Student: The target is a PIN domain-containing protein from Streptomycetaceae: MIILDTSAVTALASGHKALNALAVNVTASGDRLLVPALCLAQAEADHSGASRAVLGYPCTEVEPLGQIDAPAVGTMFRDGYGGIDTCHALYTALRRTGTGGMPILLTDDENRYPPGILAIGIDTPGMLGFH
The starting nanobody, numbered sequentially along its chain, is: QVQLQESGGGLVQAGDSLRLSCAASGRSFVLYGIGWFRQAPGKEREFVAASDAGTDYADSVKGRFTISRNNAKNTVYLQMNSLKPEDTAVYYCVAKSLFSGKELGEPEDADYWGQGTQVTVSS

Structure prediction before any mutation:
Amino acid sequence: MIILDTSAVTALASGHKALNALAVNVTASGDRLLVPALCLAQAEADHSGASRAVLGYPCTEVEPLGQIDAPAVGTMFRDGYGGIDTCHALYTALRRTGTGGMPILLTDDENRYPPGILAIGIDTPGMLGFH
Amino acid sequence: QVQLQESGGGLVQAGDSLRLSCAASGRSFVLYGIGWFRQAPGKEREFVAASDAGTDYADSVKGRFTISRNNAKNTVYLQMNSLKPEDTAVYYCVAKSLFSGKELGEPEDADYWGQGTQVTVSS
């Protein structure tokens, strides 16, 4: 399972080459790219039309912010885990952790997330620099 | 994070066709560009083909070899037509992160290597 934070949503909307290749791979496998609702909202606020561009990919699925999740994300925001969109991405990664392990979170800055989150930089070589 | 296993190698005659398969295991297959390198006896490993943001081929195999990818099966294929004795080599499936900023072209560009499968083309 793969999650796009605001920066990755923005990059995909702008034609990021590696993210486009990923979207092709994920579509062909029948899998999904999860887009947290607050990351989508922030990307649209930053760049008009970004949400339409990203949701045009058949593999994208919005992770909603429902009744149980919204207070939890608000608490994380109050506790200093980053912008509220970052908090939704982090919450989604933790909430979606299951038998198959933690989701991979794609971002332009791995350091935005706490240690132990499987965050991968979209522009940082070394990469999957899990040795 | 990904393990690669080649199959489909063997002994064939010049002009024959052969199809190599690369089965990938691991949760992150979609994050990788996949390709093929080969190593002939006494020579360095050389690029053959890649499927990442598109397809690319070494000049020596263009028009004869075709790479394809089945992401639902986590499998990449190399269809080798019009085989020549010069194609005799161990063929390696390789994987590289889509986010590495590099294209497959040199052996050091690959993050993961399969064990290899022998292809021998006799006259």
């Amino acid at each position: 399972m793969i999650i796009l934070d605001t920066s990755a949503v923005t990059a995909l909307a702008s034609g990021h080459k590696a993210l486009n290749a990923l979207a092709v791979n994920v579509t062909a496998s029948g899998d999904r790219l999860l887009v947290p609702a607050l990351c989508l909202a922030q990307a649209e606020a930053d760049h008009s039309g970004a949400s339409r561009a990203v949701l045009g990919y058949p593999c994208t699925e919005v992770e909603p912010l429902g009744q149980i999740d919204a207070p939890a994300v608000g608490t994380m925001f109050r506790d200093g885990y980053g912008g509220i969109d970052t908090c939704h991405a982090l919450y989604t990664a933790l909430r979606r952790t299951g038998t198959g392990g933690m989701p991979i979170l794609l971002t332009d800055d791995e350091n935005r997330y706490p240690p132990g989150i499987l965050a991968i930089g979209i522009d940082t070589p070394g990469m999957l620099g899990f040795h | 994070q990904v393990q690669l296993q080649e199959s489909g190698g063997g002994l064939v005659q010049a002009g024959d066709s052969l199809r190599l398969s690369c089965a990938a295991s691991g949760r992150s297959f979609v994050l990788y560009g996949i390709g093929w390198f080969r190593q002939a006896p006494g020579k360095e490993r050389e690029f053959v083909a890649a499927s990442d943001a598109g397809t690319d081929y070494a000049d020596s195999v263009k028009g004869r070899f075709t790479i394809s990818r089945n992401n639902a099966k986590n499998t990449v294929y190399l269809q080798m037509n019009s085989l020549k004795p010069e194609d005799t080599a161990v063929y390696y499936c390789v994987a590289k992160s889509l986010f590495s900023g590099k294209e497959l072209g040199e052996p050091e560009d690959a993050d993961y290597w399969g064990q290899g499968t022998q292809v021998t083309v006799s006259s």
Every structure and outcome here is a prediction, and none rests on a binding measurement.

What do L31F and F99L do to the nanobody?

Tutor: They are expected to hurt badly. In the starting design, our reference, L31 in CDR1 lies against target I2, L22 and I104, while F99 in CDR3 meets target H16, A18, L19, L22, L106 and I122. The variant has no reliable pose. A ring may crowd the first site, or leucine may underfill the second.

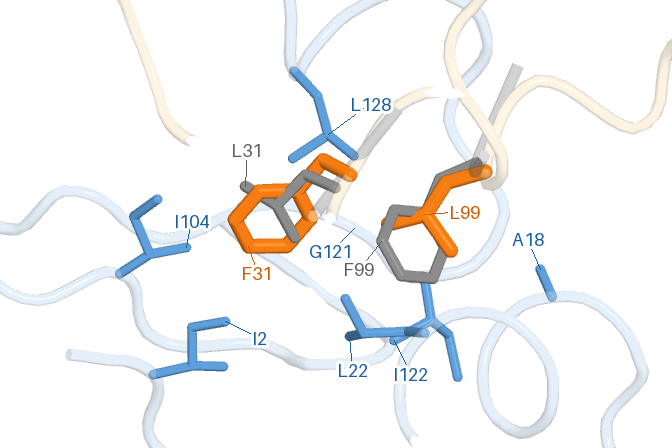
F99L and L31F near target I2, L22, I104 and I122, with old side chains gray, new ones orange and target residues blue. Each close-up shows one of several predicted models, with close polar atoms joined by dashes; the discussion ignores those that don't recur across predictions.

Student: What about Y32I with L98I?

Tutor: This pair is also expected to hurt greatly. Y32 in CDR1 touches target L128, and L98 in CDR3 rests against target A21 and L22. The variant cannot be placed with confidence. Isoleucine is hydrophobic but branches close to the backbone, so its shape may fit one or both sites poorly.

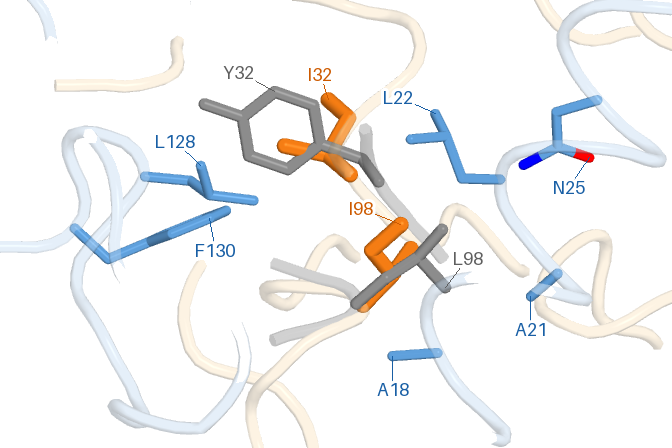
L98I and Y32I beside target A21, L22 and L128.

Student: And V30A with F99S?

Tutor: Expect them to hurt a great deal. V30 in CDR1 sits against target L22, N25 and V26, and its backbone hydrogen-bonds to N25. No dependable pose emerges for the variant. Both substitutions remove nonpolar surface, which plausibly leaves too little to bury against the target.

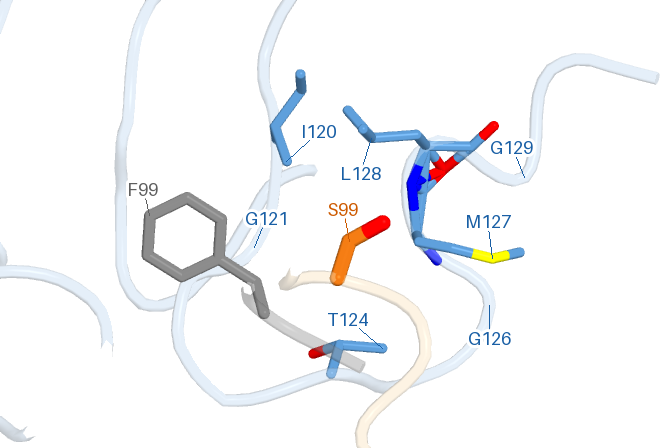
F99S, overlaid on the earlier design's pose, near target I120, G121 and M127.

Student: How do S28Y and A110V fare?

Tutor: They are expected to make little difference, so the reference stays. S28 in CDR1 only grazes target I104, whereas tyrosine lies against it and hydrogen-bonds to the backbone of target M102. However, the pose shifts and binder L31 loses I104, perhaps cancelling the gain. Position 110 in CDR3 has no lasting contact either way.

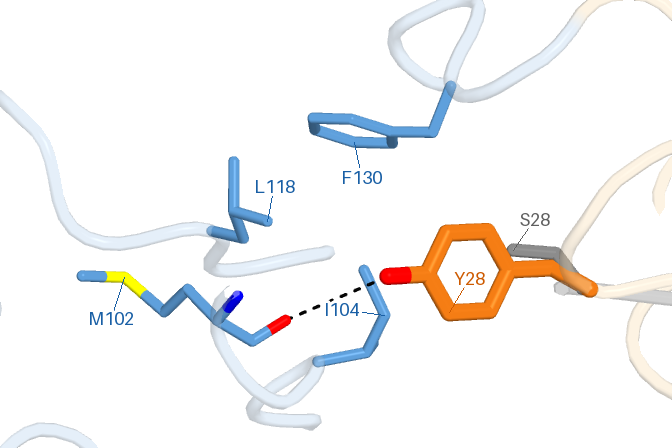
S28Y with target M102, I104 and L118.

Student: What happens with A53L and F99Y?

Tutor: They are expected to hurt severely. A53 in CDR2 only brushes target A21, and the variant's pose is too uncertain to show what leucine does there. Tyrosine adds a hydroxyl to the ring at 99, which could be costly in a largely nonpolar site, though the two effects cannot be separated.

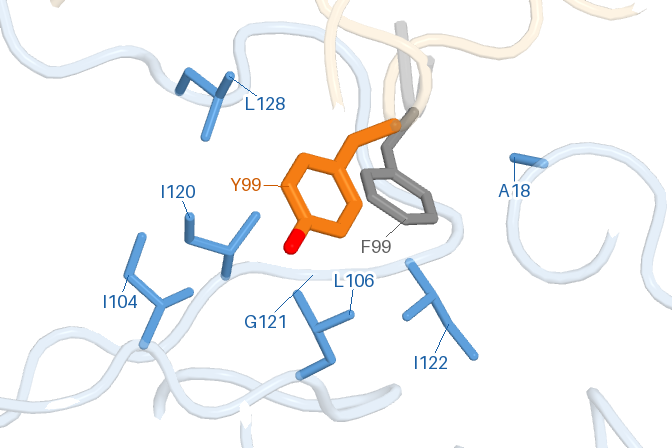
F99Y, overlaid on the earlier design's pose, near target A18, L106 and I122.

Student: And S28F with A53F?

Tutor: These are expected to help, and the variant becomes the reference. F28 settles against target I104, although binder L31 again loses that contact. F53 reaches target K17, A18 and A21, where alanine made only a glancing touch. The rings probably bury more surface, including the hydrocarbon part of the lysine, but neither can take sole credit.

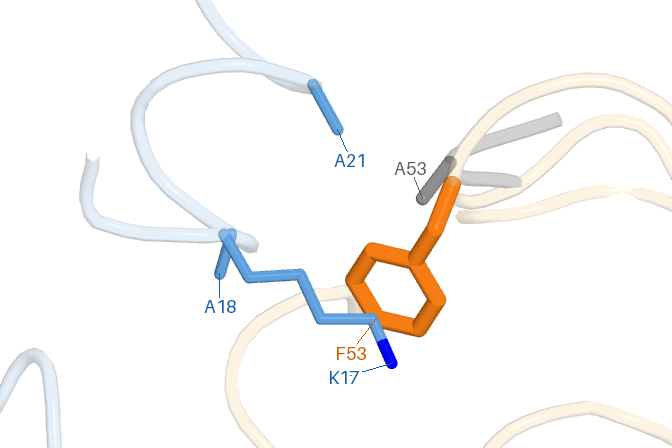
A53F beside target K17, A18 and A21.

Student: On that reference, what do F53W, S97Y and F99Q do?

Tutor: The trio is expected to hurt heavily. In the reference, S97 in CDR3 just skims target G126, and F99 contacts target A18, L19, L106 and I122. The variant has no trustworthy placement. Glutamine brings a polar amide to a hydrophobic patch, and the larger rings at 53 and 97 may add crowding.

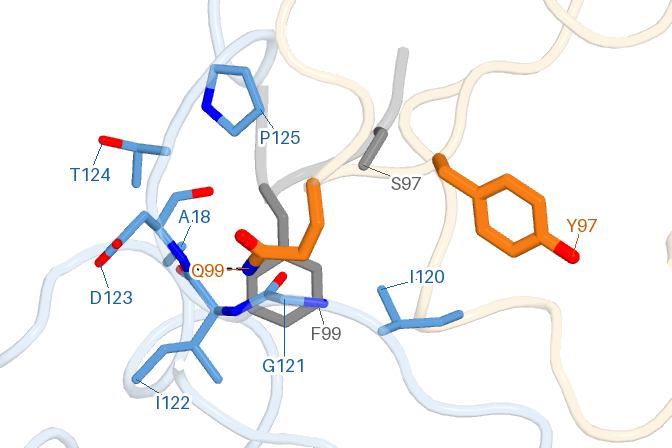
F99Q and S97Y near target A18, I120, I122 and T124.

Student: What about T55I, K102T and D111E?

Tutor: They are expected to help, so all three carry forward into a new reference. Position 55 in CDR2 and positions 102 and 111 in CDR3 have no persistent target contact before or after, so contacts do not explain the gain.

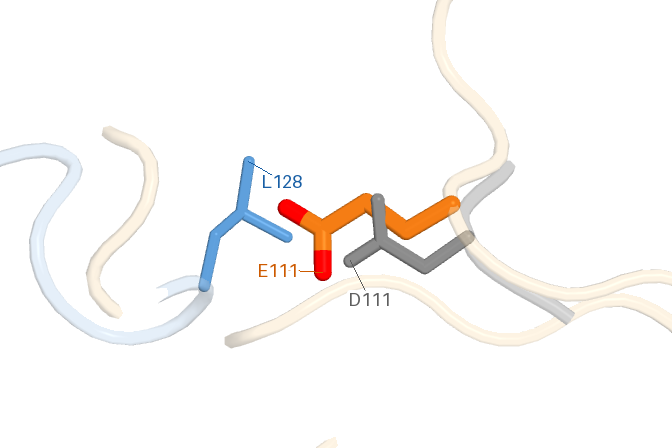
D111E with target L128.

Student: How about Y32V, S97D and E111K?

Tutor: Together they are expected to hurt substantially. Position 32 now only grazes target N25, with either side chain. S97 had a faint contact with target M127 and E111 had nothing steady, while D97 and K111 both meet target L128. Charged groups beside a leucine may be a poor trade, and losing the ring at 32 could unsettle the loops.

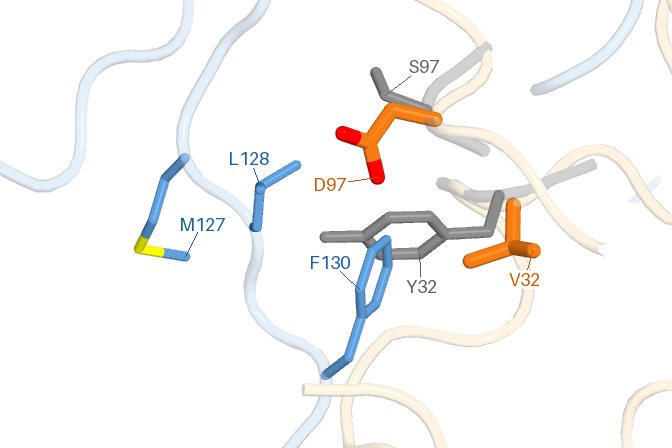
S97D and Y32V near target M127, L128 and F130.

Student: And V30I with L31D?

Tutor: These are expected to hurt sharply. Binder V30 and L31 both touch target L22, and L31 also reaches target I2. No convincing pose is found for the variant. Burying aspartate's charge among those hydrophobic residues is a likely cause, though isoleucine may also be too bulky at 30.

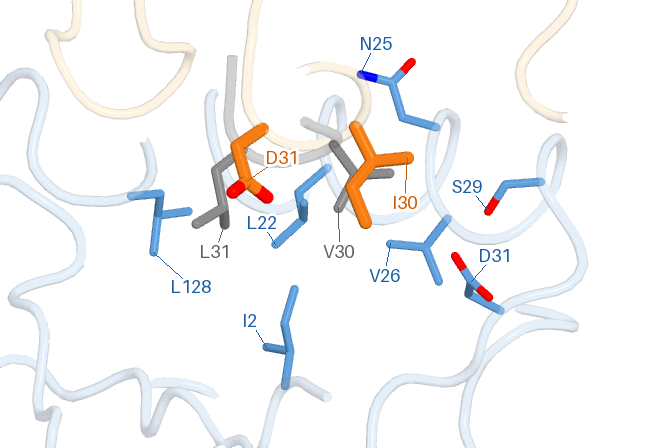
V30I and L31D near target I2, L22, N25 and V26.

Student: What comes of F53T with F99M?

Tutor: They are expected to hurt, though less than the other changes at 99 so far. T53 keeps phenylalanine's contacts with target K17 and A18. M99 retains target A18, L19 and I122, adds I120 and forms a backbone-to-backbone hydrogen bond with D123. But it loses target H16, L22, L106 and M127, and binder L98 loses L22 too. Flexible methionine seems an incomplete substitute for the ring.

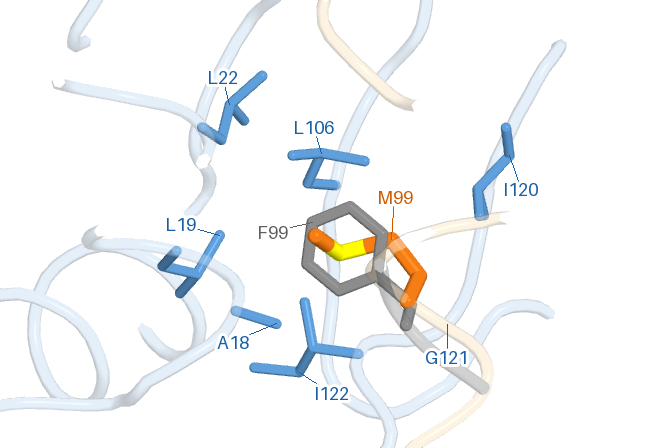
F99M among target A18, L19, L22, L106, I120 and I122.

Student: What about F53W, S97T and E111Y?

Tutor: This combination is expected to hurt considerably. W53 keeps target K17 and A18 and adds T124 and M127, while T97 loses serine's faint touch on M127. Y111 reaches target F130, and framework F47 of the binder picks up target H131. The pose shifts, so these new contacts may reflect a poorer overall fit.

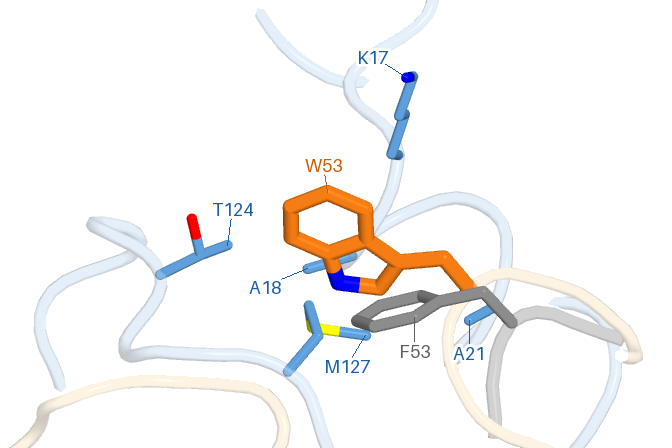
F53W with target K17, A18, T124 and M127.

Student: And F28S, F53A and E111D, which restore starting residues?

Tutor: Going back is expected to hurt a lot. S28 hardly reaches target I104, A53 keeps target K17 but loses A18, and binder R27 loses target G101. Position 111 has no stable contact in either form. This fits the idea that bulk at 28, 53 or both is useful, although a contribution from 111 remains possible.

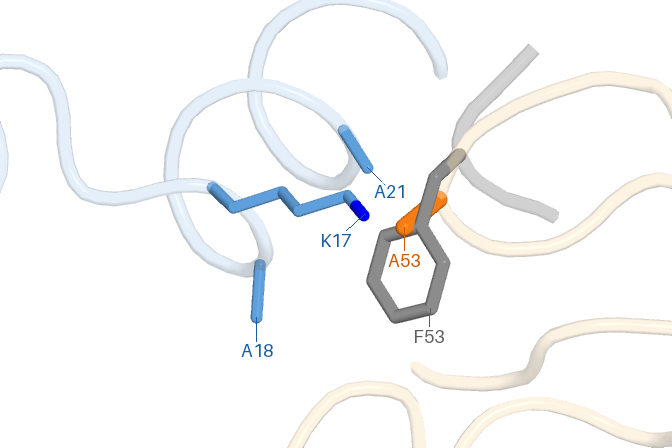
F53A beside target K17, A18 and A21.

Student: How do I34M and F53V compare with the reference?

Tutor: They are expected to leave things about the same, and neither is kept. Position 34 in CDR1 makes no steady contact with either side chain. V53 loses target K17 but holds A18, suggesting that a modest hydrophobic group can serve there.

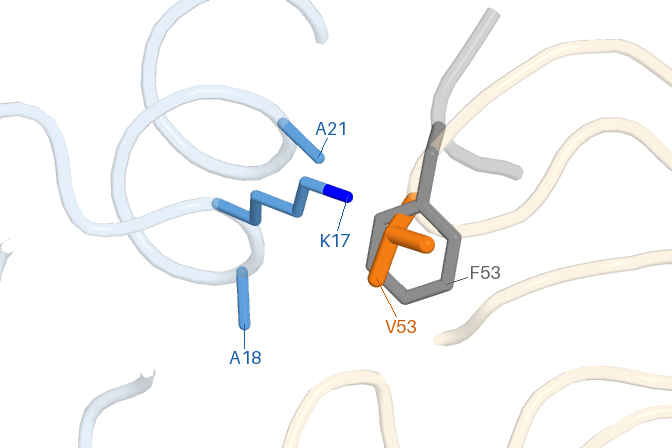
F53V beside target K17, A18 and A21.

Student: What about F28W with F99Y?

Tutor: That pair is expected to hurt markedly. F28 lies against target I104 and F99 spans the patch around target L22, L106 and I122, but the variant yields no credible pose. The hydroxyl at 99 is again a suspect, although tryptophan could also be too large at 28.

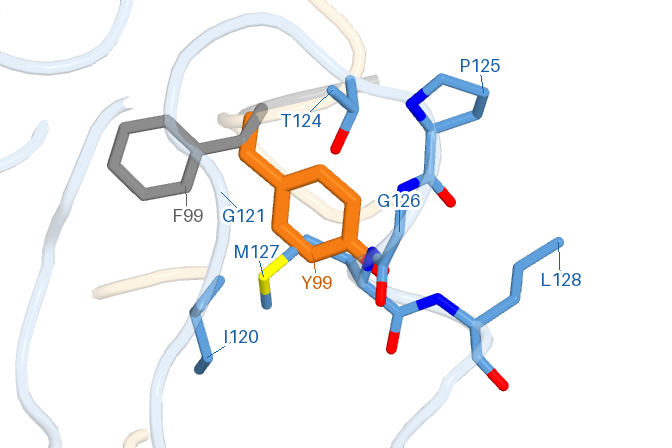
F99Y, overlaid on the earlier design's pose, near target I120, G121 and M127.

Student: Which design is best overall?

Tutor: The one carrying S28F, A53F, T55I, K102T and D111E. It is predicted to be far better than the start, with moderate confidence in its interface.

Its sequence is: QVQLQESGGGLVQAGDSLRLSCAASGRFFVLYGIGWFRQAPGKEREFVAASDFGIDYADSVKGRFTISRNNAKNTVYLQMNSLKPEDTAVYYCVAKSLFSGTELGEPEDAEYWGQGTQVTVSS

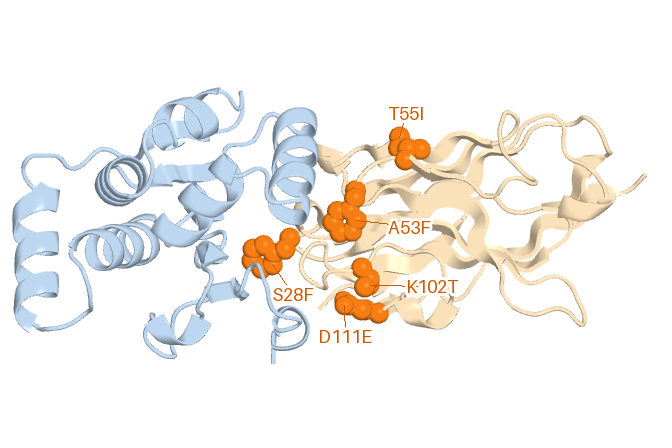
The final complex, with the target pale blue, the binder pale orange and side chains that differ from the start as orange spheres.

Student: So what does this target want from a binder?

Tutor: The predictions favor hydrophobic coverage of the target helix around A18, A21 and L22 and of the neighboring strands. Binder F99 has the broadest reach, from target H16, L19 and L22 across to L106, I122 and M127. Every variant replacing it is expected to hurt, though each carries other substitutions too. Aliphatic V30, L31 and L98 surround target L22, with L31 also meeting I2.

At the edges, the predictions favor phenylalanine at 28 against target I104 and a hydrophobic residue at 53 against target A18, where phenylalanine and valine both appear workable. Hydrogen bonds complete the interface: binder R27 to the backbone of target M102, the V30 backbone to target N25, and framework N71 to the N25 backbone. I55, T102 and E111 are favored as a set, for reasons the contacts leave open.

With the caution that substitutions come in groups, the predictions argue against polar or smaller residues at 99, charge at 31, tryptophan at 53, and shrinking both 28 and 53. They also give no reason to trade the existing fit for new contacts near target L128 and F130.